# Side-chain swaps at a minibinder interface with FbpC

Target, the Fe(3+) ions import ATP-binding protein FbpC: MINKLEICGLTKRFGEKTLFEDLDLTLAEPAVLWAPSGWGKTTLLRILMGLEVPDSGTVQGVGRVGAVFQEDRLCPQLTAVQNVELVLPEGKTQYKTQIVSDFQRFGYDKQALALPARKLSGGQKRRAALLRALWAGCDTLLLDEPFTGMDPETMKKAAALLKERRGERAVLLATHDREAIRELGWRVIDLT

Starting design, a 63-residue minibinder: MKRKMAMKFIDKLIKFVPGGLPLEDLEFNMTLWMLIHGYTPEERKEYLEILKKRFEEEIKRLQ

Structure prediction before any mutation:
Amino acid sequence: MINKLEICGLTKRFGEKTLFEDLDLTLAEPAVLWAPSGWGKTTLLRILMGLEVPDSGTVQGVGRVGAVFQEDRLCPQLTAVQNVELVLPEGKTQYKTQIVSDFQRFGYDKQALALPARKLSGGQKRRAALLRALWAGCDTLLLDEPFTGMDPETMKKAAALLKERRGERAVLLATHDREAIRELGWRVIDLT
Amino acid sequence: MKRKMAMKFIDKLIKFVPGGLPLEDLEFNMTLWMLIHGYTPEERKEYLEILKKRFEEEIKRLQ
Repeated sequence: MINKLEICGLTKRFGEKTLFEDLDLTLAEPAVLWAPSGWGKTTLLRILMGLEVPDSGTVQGVGRVGAVFQEDRLCPQLTAVQNVELVLPEGKTQYKTQIVSDFQRFGYDKQALALPARKLSGGQKRRAALLRALWAGCDTLLLDEPFTGMDPETMKKAAALLKERRGERAVLLATHDREAIRELGWRVIDLT
Repeated sequence: MKRKMAMKFIDKLIKFVPGGLPLEDLEFNMTLWMLIHGYTPEERKEYLEILKKRFEEEIKRLQ
């Protein structure tokens, strides 16, 4: 099969500090990015999104991106479901029942479903940001610590739903959570 | 066609300005939407400039 994501010779520096140099990476299957604190995992994901310019090297095969950033930045006046609907193609209301079901699987009760995003807990906001990315009509999912703030039971539900909803899309997920890595069972790209 | 879609989404985001959504969050949501819909970096820069101008106009209108 053709590899979906290809990184060749990627180098990034900030001033005198080199975050990574001559990085080669090919991704055809979902993978977890594992690297030391301060290695530059978030910067790497931002380069793949086209939000940060590398000093050298190339990136191919990313396409359209569904993303979870370090910040959730939901539209605070909208409910969690409405935040997901905001990024769907116009006129796609037929998915609302499925989206609601996904949130209920994430442990949203009726009260949480009715709240505007500004009133959600940090963990609830994180779940909404993850589902927003998963429901996006994209080619690649780039997920930066998507399980942050989740208790173990919620994280297991999030991992299961992520595996179910990603479909055939490429996934690169950065995390330092060893239990999340175990739950996903994906290839680990160890950059230590 | 991509321009029409982008301008419609900018219009949606601007509706949140009276409710206190800051420019940074509008820019974040616009960027996310453009990544999902496959806009180029050059296109994204253009529409973020438009979004910023619209935000500034809306802030002035509310004063």

The site on FbpC combined nonpolar residues, including M49, L51, V65, F69, L86 and V87, with a loop running through R73 to L78 and the charged side chains of E90 and R132. The binder had three helices. Helix 2 lay across the site, helix 1 reached the target's Q77, L86 and E90, and helix 3 touched the backbone of its G50.

All structures and binding outcomes described here were predicted by computer, and none was measured. Each mutant was made from, and compared with, the best design up to that point, called the working design.

## Helix 2 and the flanking helices

The first mutant, L to F at position 35, came out far behind in the prediction. In helix 2, L35 had rested against the target's M49 and formed a backbone-to-backbone hydrogen bond with its V65. With phenylalanine, the binder could not be placed reliably. The larger, rigid ring may not have fitted where the two backbones came so close, and leucine was retained.

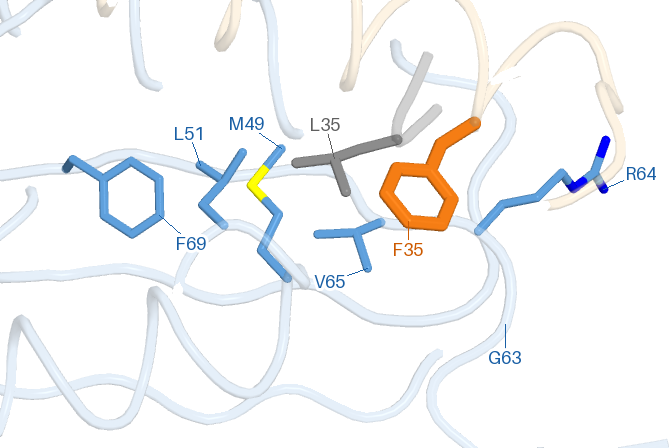
L to F at position 35 beside target M49, L51, G63, R64, V65 and F69, with the old side chain in gray, the new one in orange and target residues in blue. Here and below, any dashes link polar atoms that lie close in one sampled model; the discussion ignores those that don't recur across predictions.

Swapping R to K at position 61 was predicted to be neutral. Neither side chain made a lasting contact with the target from this spot near the end of helix 3, and the positive charge was conserved. The swap was not carried forward.

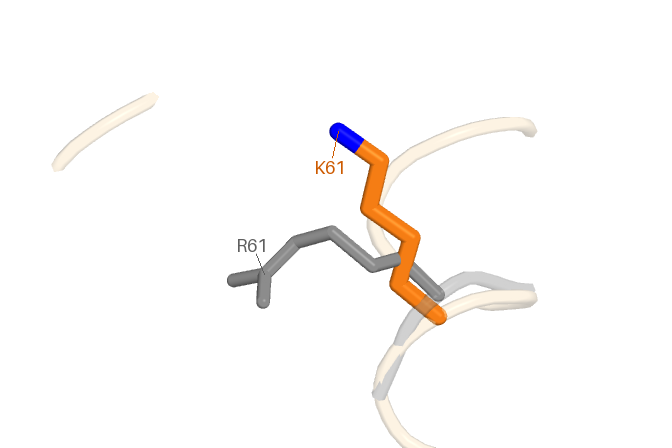
R to K at position 61, with no target residue near enough to be drawn.

A mutant combining F to L at position 16, G to V at 19, F to T at 28 and R to K at 44 was a poorer predicted binder. F16 had lain against the target's C75, Q77 and L78, and F28 against its F69 and R73. The backbone of G19 had hydrogen-bonded to target Q77, and R44 to the backbone of target G50. Losing the aromatic rings plausibly reduced packing, but the mutant's placement was uncertain and no single swap could be blamed. It was set aside.

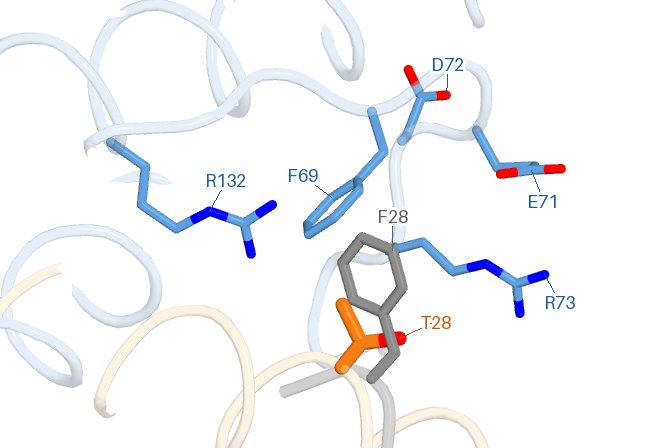
F to T at position 28, with target F69, E71, D72, R73 and R132.

With F to H at position 9, D to N at 25, N to M at 29 and L to G at 35, computed binding went down sharply. F9 had touched target L86, while D25 had formed a salt bridge with target R73 and N29 a hydrogen bond to its backbone. The swaps removed that acidic charge, the amide at 29 and the leucine side chain facing target M49, and glycine also tends to weaken helices. No dependable complex emerged to distinguish these possibilities, so the starting sequence remained the working design.

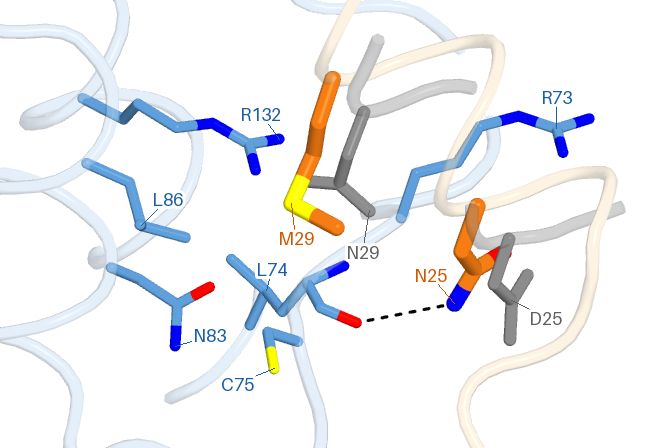
N to M at position 29 and D to N at 25, with target R73, L74, C75, N83, L86 and R132.

## Along the target loop from R73 to L78

A mutant carrying F to L at position 16, N to L at 29, M to F at 30 and L to V at 32 gave a large predicted gain. Position 29 exchanged its hydrogen bond to the backbone of target R73 for nonpolar contact with C75. V32 met the target's F69 and R132, as leucine had, and the binder's L35 now reached F69 too. L16 kept a backbone hydrogen bond to target Q77 but lost the ring's packing, and position 30 had no stable contact before or after. A closer hydrophobic fit along helix 2 was a reasonable explanation, although this mutant did not separate the contributions. All four swaps entered the working design.

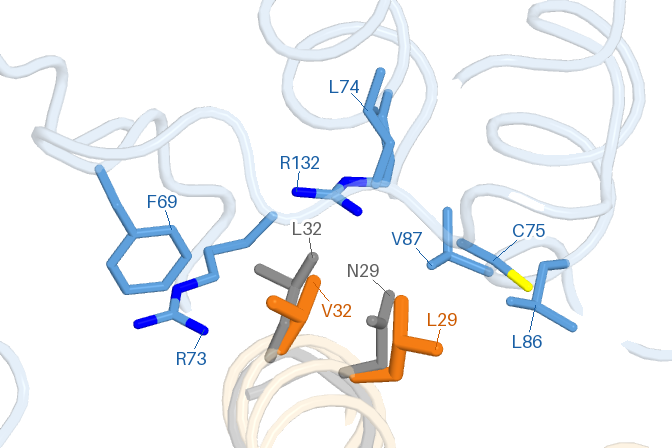
L to V at position 32 and N to L at 29, with target F69, R73, L74, C75, L86, V87 and R132.

The reverse swap of L to F at position 16 came out ahead in the prediction and was kept. Where leucine had offered only its backbone hydrogen bond, phenylalanine settled against the target's C75 and L78, suggesting that a broad ring covered this loop better. The preceding mutant had thus probably advanced despite its L16.

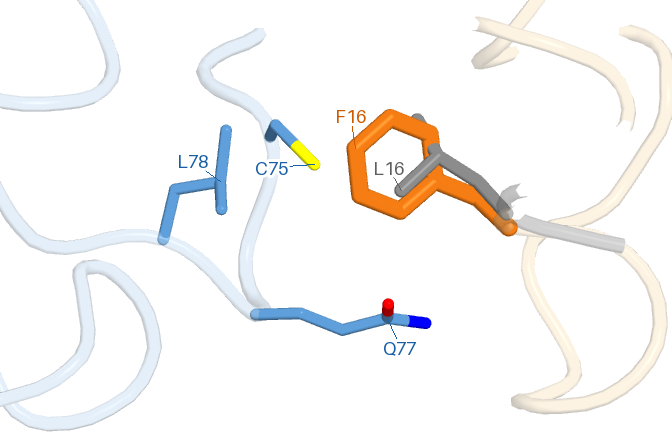
L to F at position 16, with target C75, Q77 and L78.

Changing E to D at position 24 left computed binding about level. In the working design, E24 formed a salt bridge with target R73, whereas the shorter aspartate held no persistent contact. Elsewhere, binder L29 picked up target L74, and binder W33 lost touch with target V87. The salt bridge appeared dispensable, but with no predicted gain the design kept E24.

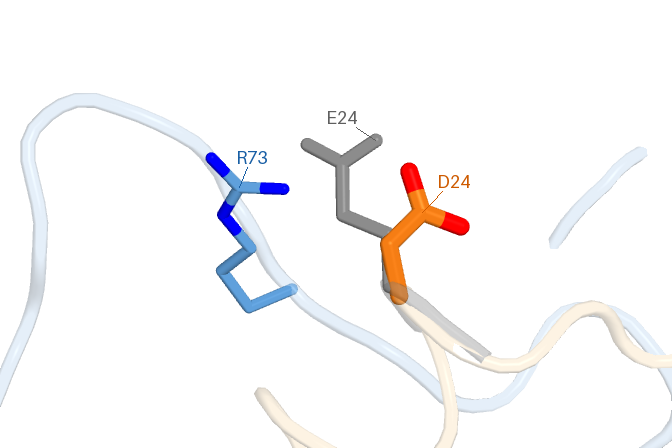
E to D at position 24, with target R73.

The swap of L to A at position 29 was predicted to be strongly deleterious. Leucine had sat against target C75, and with alanine the binder had no well-defined position. A methyl group was presumably too short to fill the space, which supported a role for L29 in the earlier predicted gain. Leucine stayed.

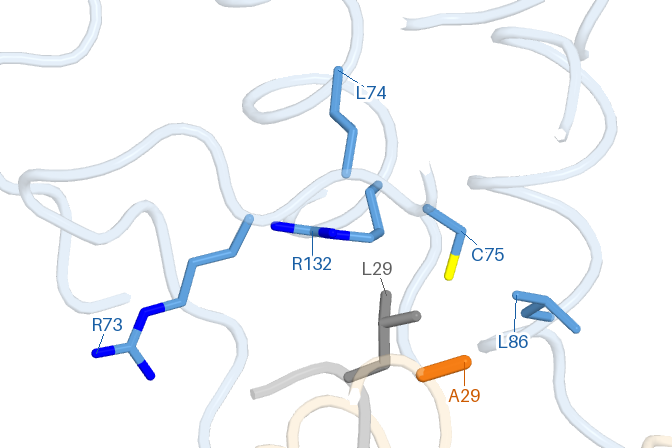
L to A at position 29, with target R73, L74, C75, L86 and R132.

## Toward the C-terminal end of helix 2

The mutant with H to Y at position 37 was a better predicted binder. Histidine had only grazed the target's R64, V87 and P89, whereas tyrosine made a hydrogen bond to the backbone of V87. The longer, hydroxyl-tipped side chain probably spanned a gap that histidine could not. Y37 joined the working design.

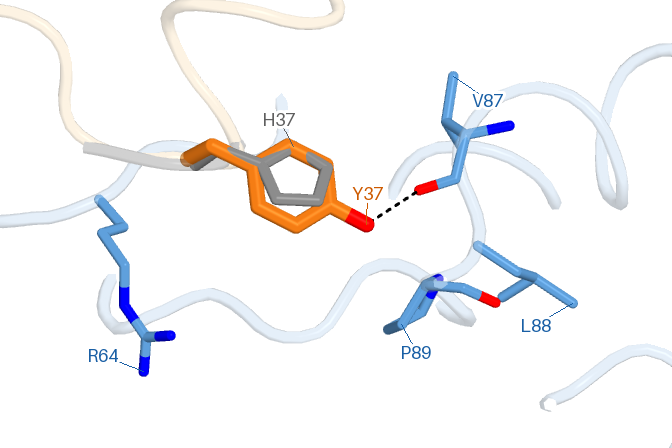
H to Y at position 37, with target R64, V87, L88 and P89.

Tested in this newer background, L to F at position 35 again produced a large predicted loss and was discarded. L35 by then nestled among the target's M49, V65 and F69 and retained its backbone hydrogen bond, while the mutant yielded no trustworthy arrangement. The same result in two backgrounds suggested that shape mattered here as well as hydrophobicity.

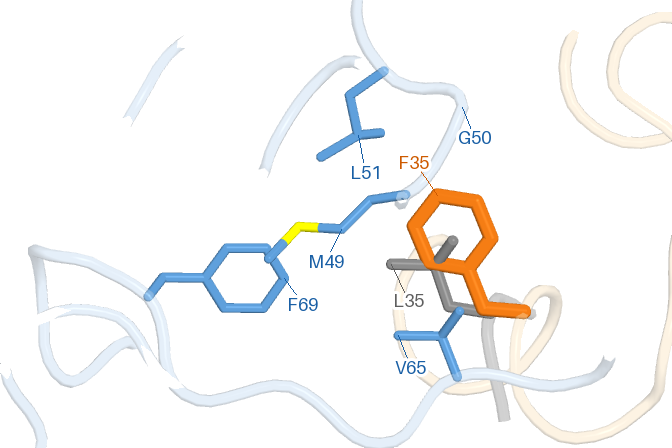
L to F at position 35, with target M49, G50, L51, V65 and F69.

Together, L to Q at position 29, F to M at 30, V to L at 32 and Y to H at 37 sent computed binding far down. Q29 gave up packing against target L74 and C75 for a hydrogen bond to the R73 backbone, much like the original asparagine. L32 touched the target's V87 and R132 instead of F69 and R132, and binder L35 also lost F69. H37 lacked the tyrosine's hydrogen bond, and position 30 still had no steady partner. The mutant, which was dropped, largely undid the earlier changes without showing which mattered most.

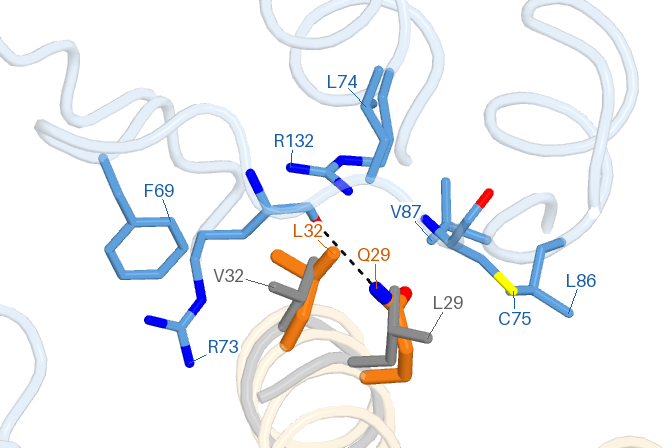
L to Q at position 29 and V to L at 32, with target F69, R73, L74, C75, L86, V87 and R132.

## The nonpolar centre and its rim

Combining L to T at position 21, F to W at 28, L to Y at 29 and R to T at 44 made a much poorer predicted binder. On the target, P76 had been covered by binder L21, F69 and R73 by F28, and L74 and C75 by L29. Binder R44 had hydrogen-bonded to the backbone of target M49 and G50. Bigger rings may have crowded the centre while the threonines fell short at the rim, but the modelled complex was too uncertain to tell. None of the swaps was kept.

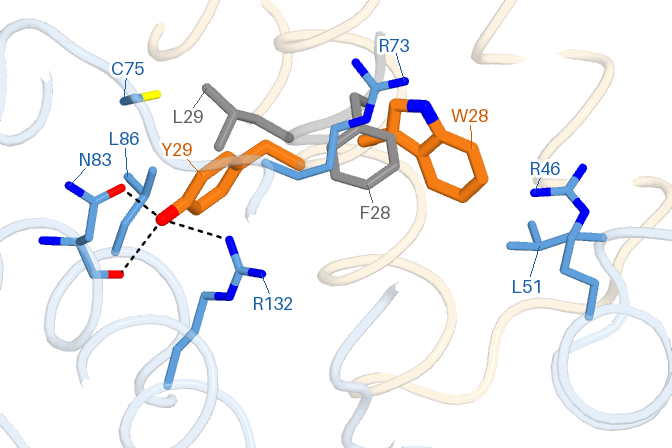
L to Y at position 29 and F to W at 28, with target R46, L51, R73, C75, N83, L86 and R132.

The swap of K to R at position 8 made no appreciable difference in the prediction. Both residues formed a salt bridge from helix 1 to target E90, so either positive group seemed adequate. The working design retained lysine.

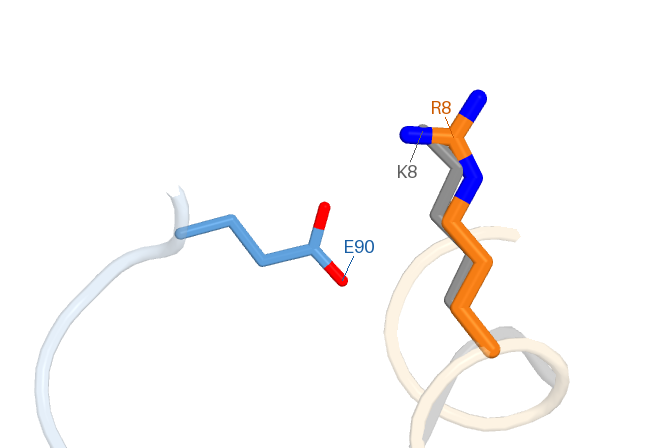
K to R at position 8, with target E90.

A mutant with K to S at position 8, F to N at 28, L to S at 35 and I to M at 36 showed a large predicted loss. I36 had fitted against the target's V87 and A136, with a main-chain hydrogen bond to V65. The other swaps removed the charge facing target E90 and put small polar groups where nonpolar ones had met target F69 and M49. Lost hydrophobic burial was a likely cause, though no reliable placement was available to check it. The mutant was not adopted.

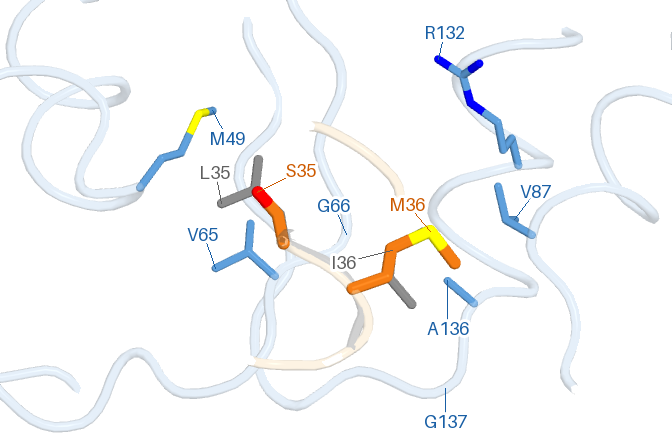
I to M at position 36 and L to S at 35, laid onto the working design's pose, with target M49, V65, G66, V87, R132, A136 and G137.

The combination of F to Y at position 28, L to E at 35, I to L at 36 and Y to L at 37 fell far behind in the prediction. It added a hydroxyl to the ring that had faced target F69, put a charge in place of the packed L35, altered the branching beside target A136 and removed the hydrogen-bonding group near target V87. Burying glutamate could have been especially costly, but the binding mode was unresolved and the swaps were not tested separately. The working design was unchanged.

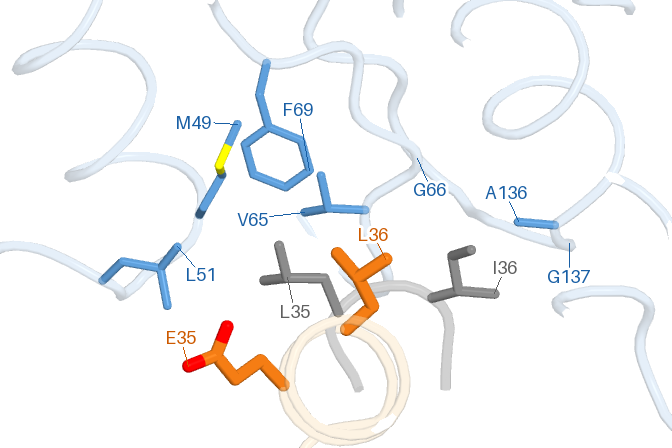
I to L at position 36 and L to E at 35, with target M49, L51, V65, G66, F69, A136 and G137.

## The whole interface

The best design overall was: MKRKMAMKFIDKLIKFVPGGLPLEDLEFLFTVWMLIYGYTPEERKEYLEILKKRFEEEIKRLQ

It carried N to L at position 29, M to F at 30, L to V at 32 and H to Y at 37. It was a far better predicted binder than the starting design, and its interface was modelled with confidence.

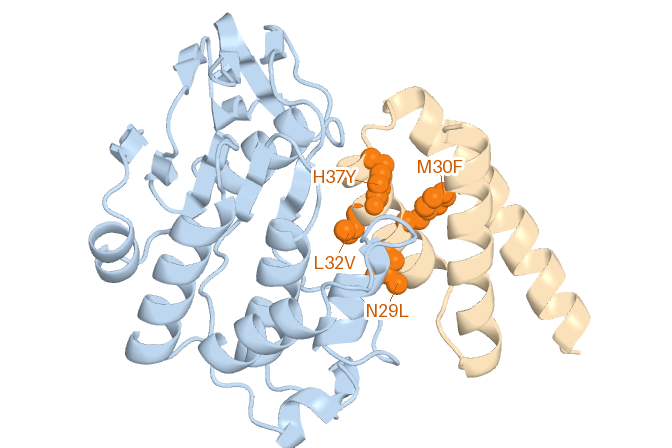
The final complex, with the target in pale blue, the binder in pale orange and side chains that differ from the start as orange spheres.

The predictions favored a closely fitted nonpolar face on helix 2. The clearest preferences were for leucine at 29 against target L74 and C75, leucine at 35 against target M49, V65 and F69, and tyrosine at 37 reaching the target's V87 backbone, along with phenylalanine at 16 in helix 1 over target C75 and L78. Binder F28, V32 and I36 added to the nonpolar face, but were changed only in groups, as was F30, which had no evident interface role. At the rim, either lysine or arginine served at 8, and either acid at 24.

The changes to avoid, according to the predictions, were shrinking position 29 to alanine and enlarging position 35 to phenylalanine. Less directly, the combined mutants argued against polar or charged side chains at 28, 29 and 35, where this target appeared to want hydrophobic residues of matching size and shape.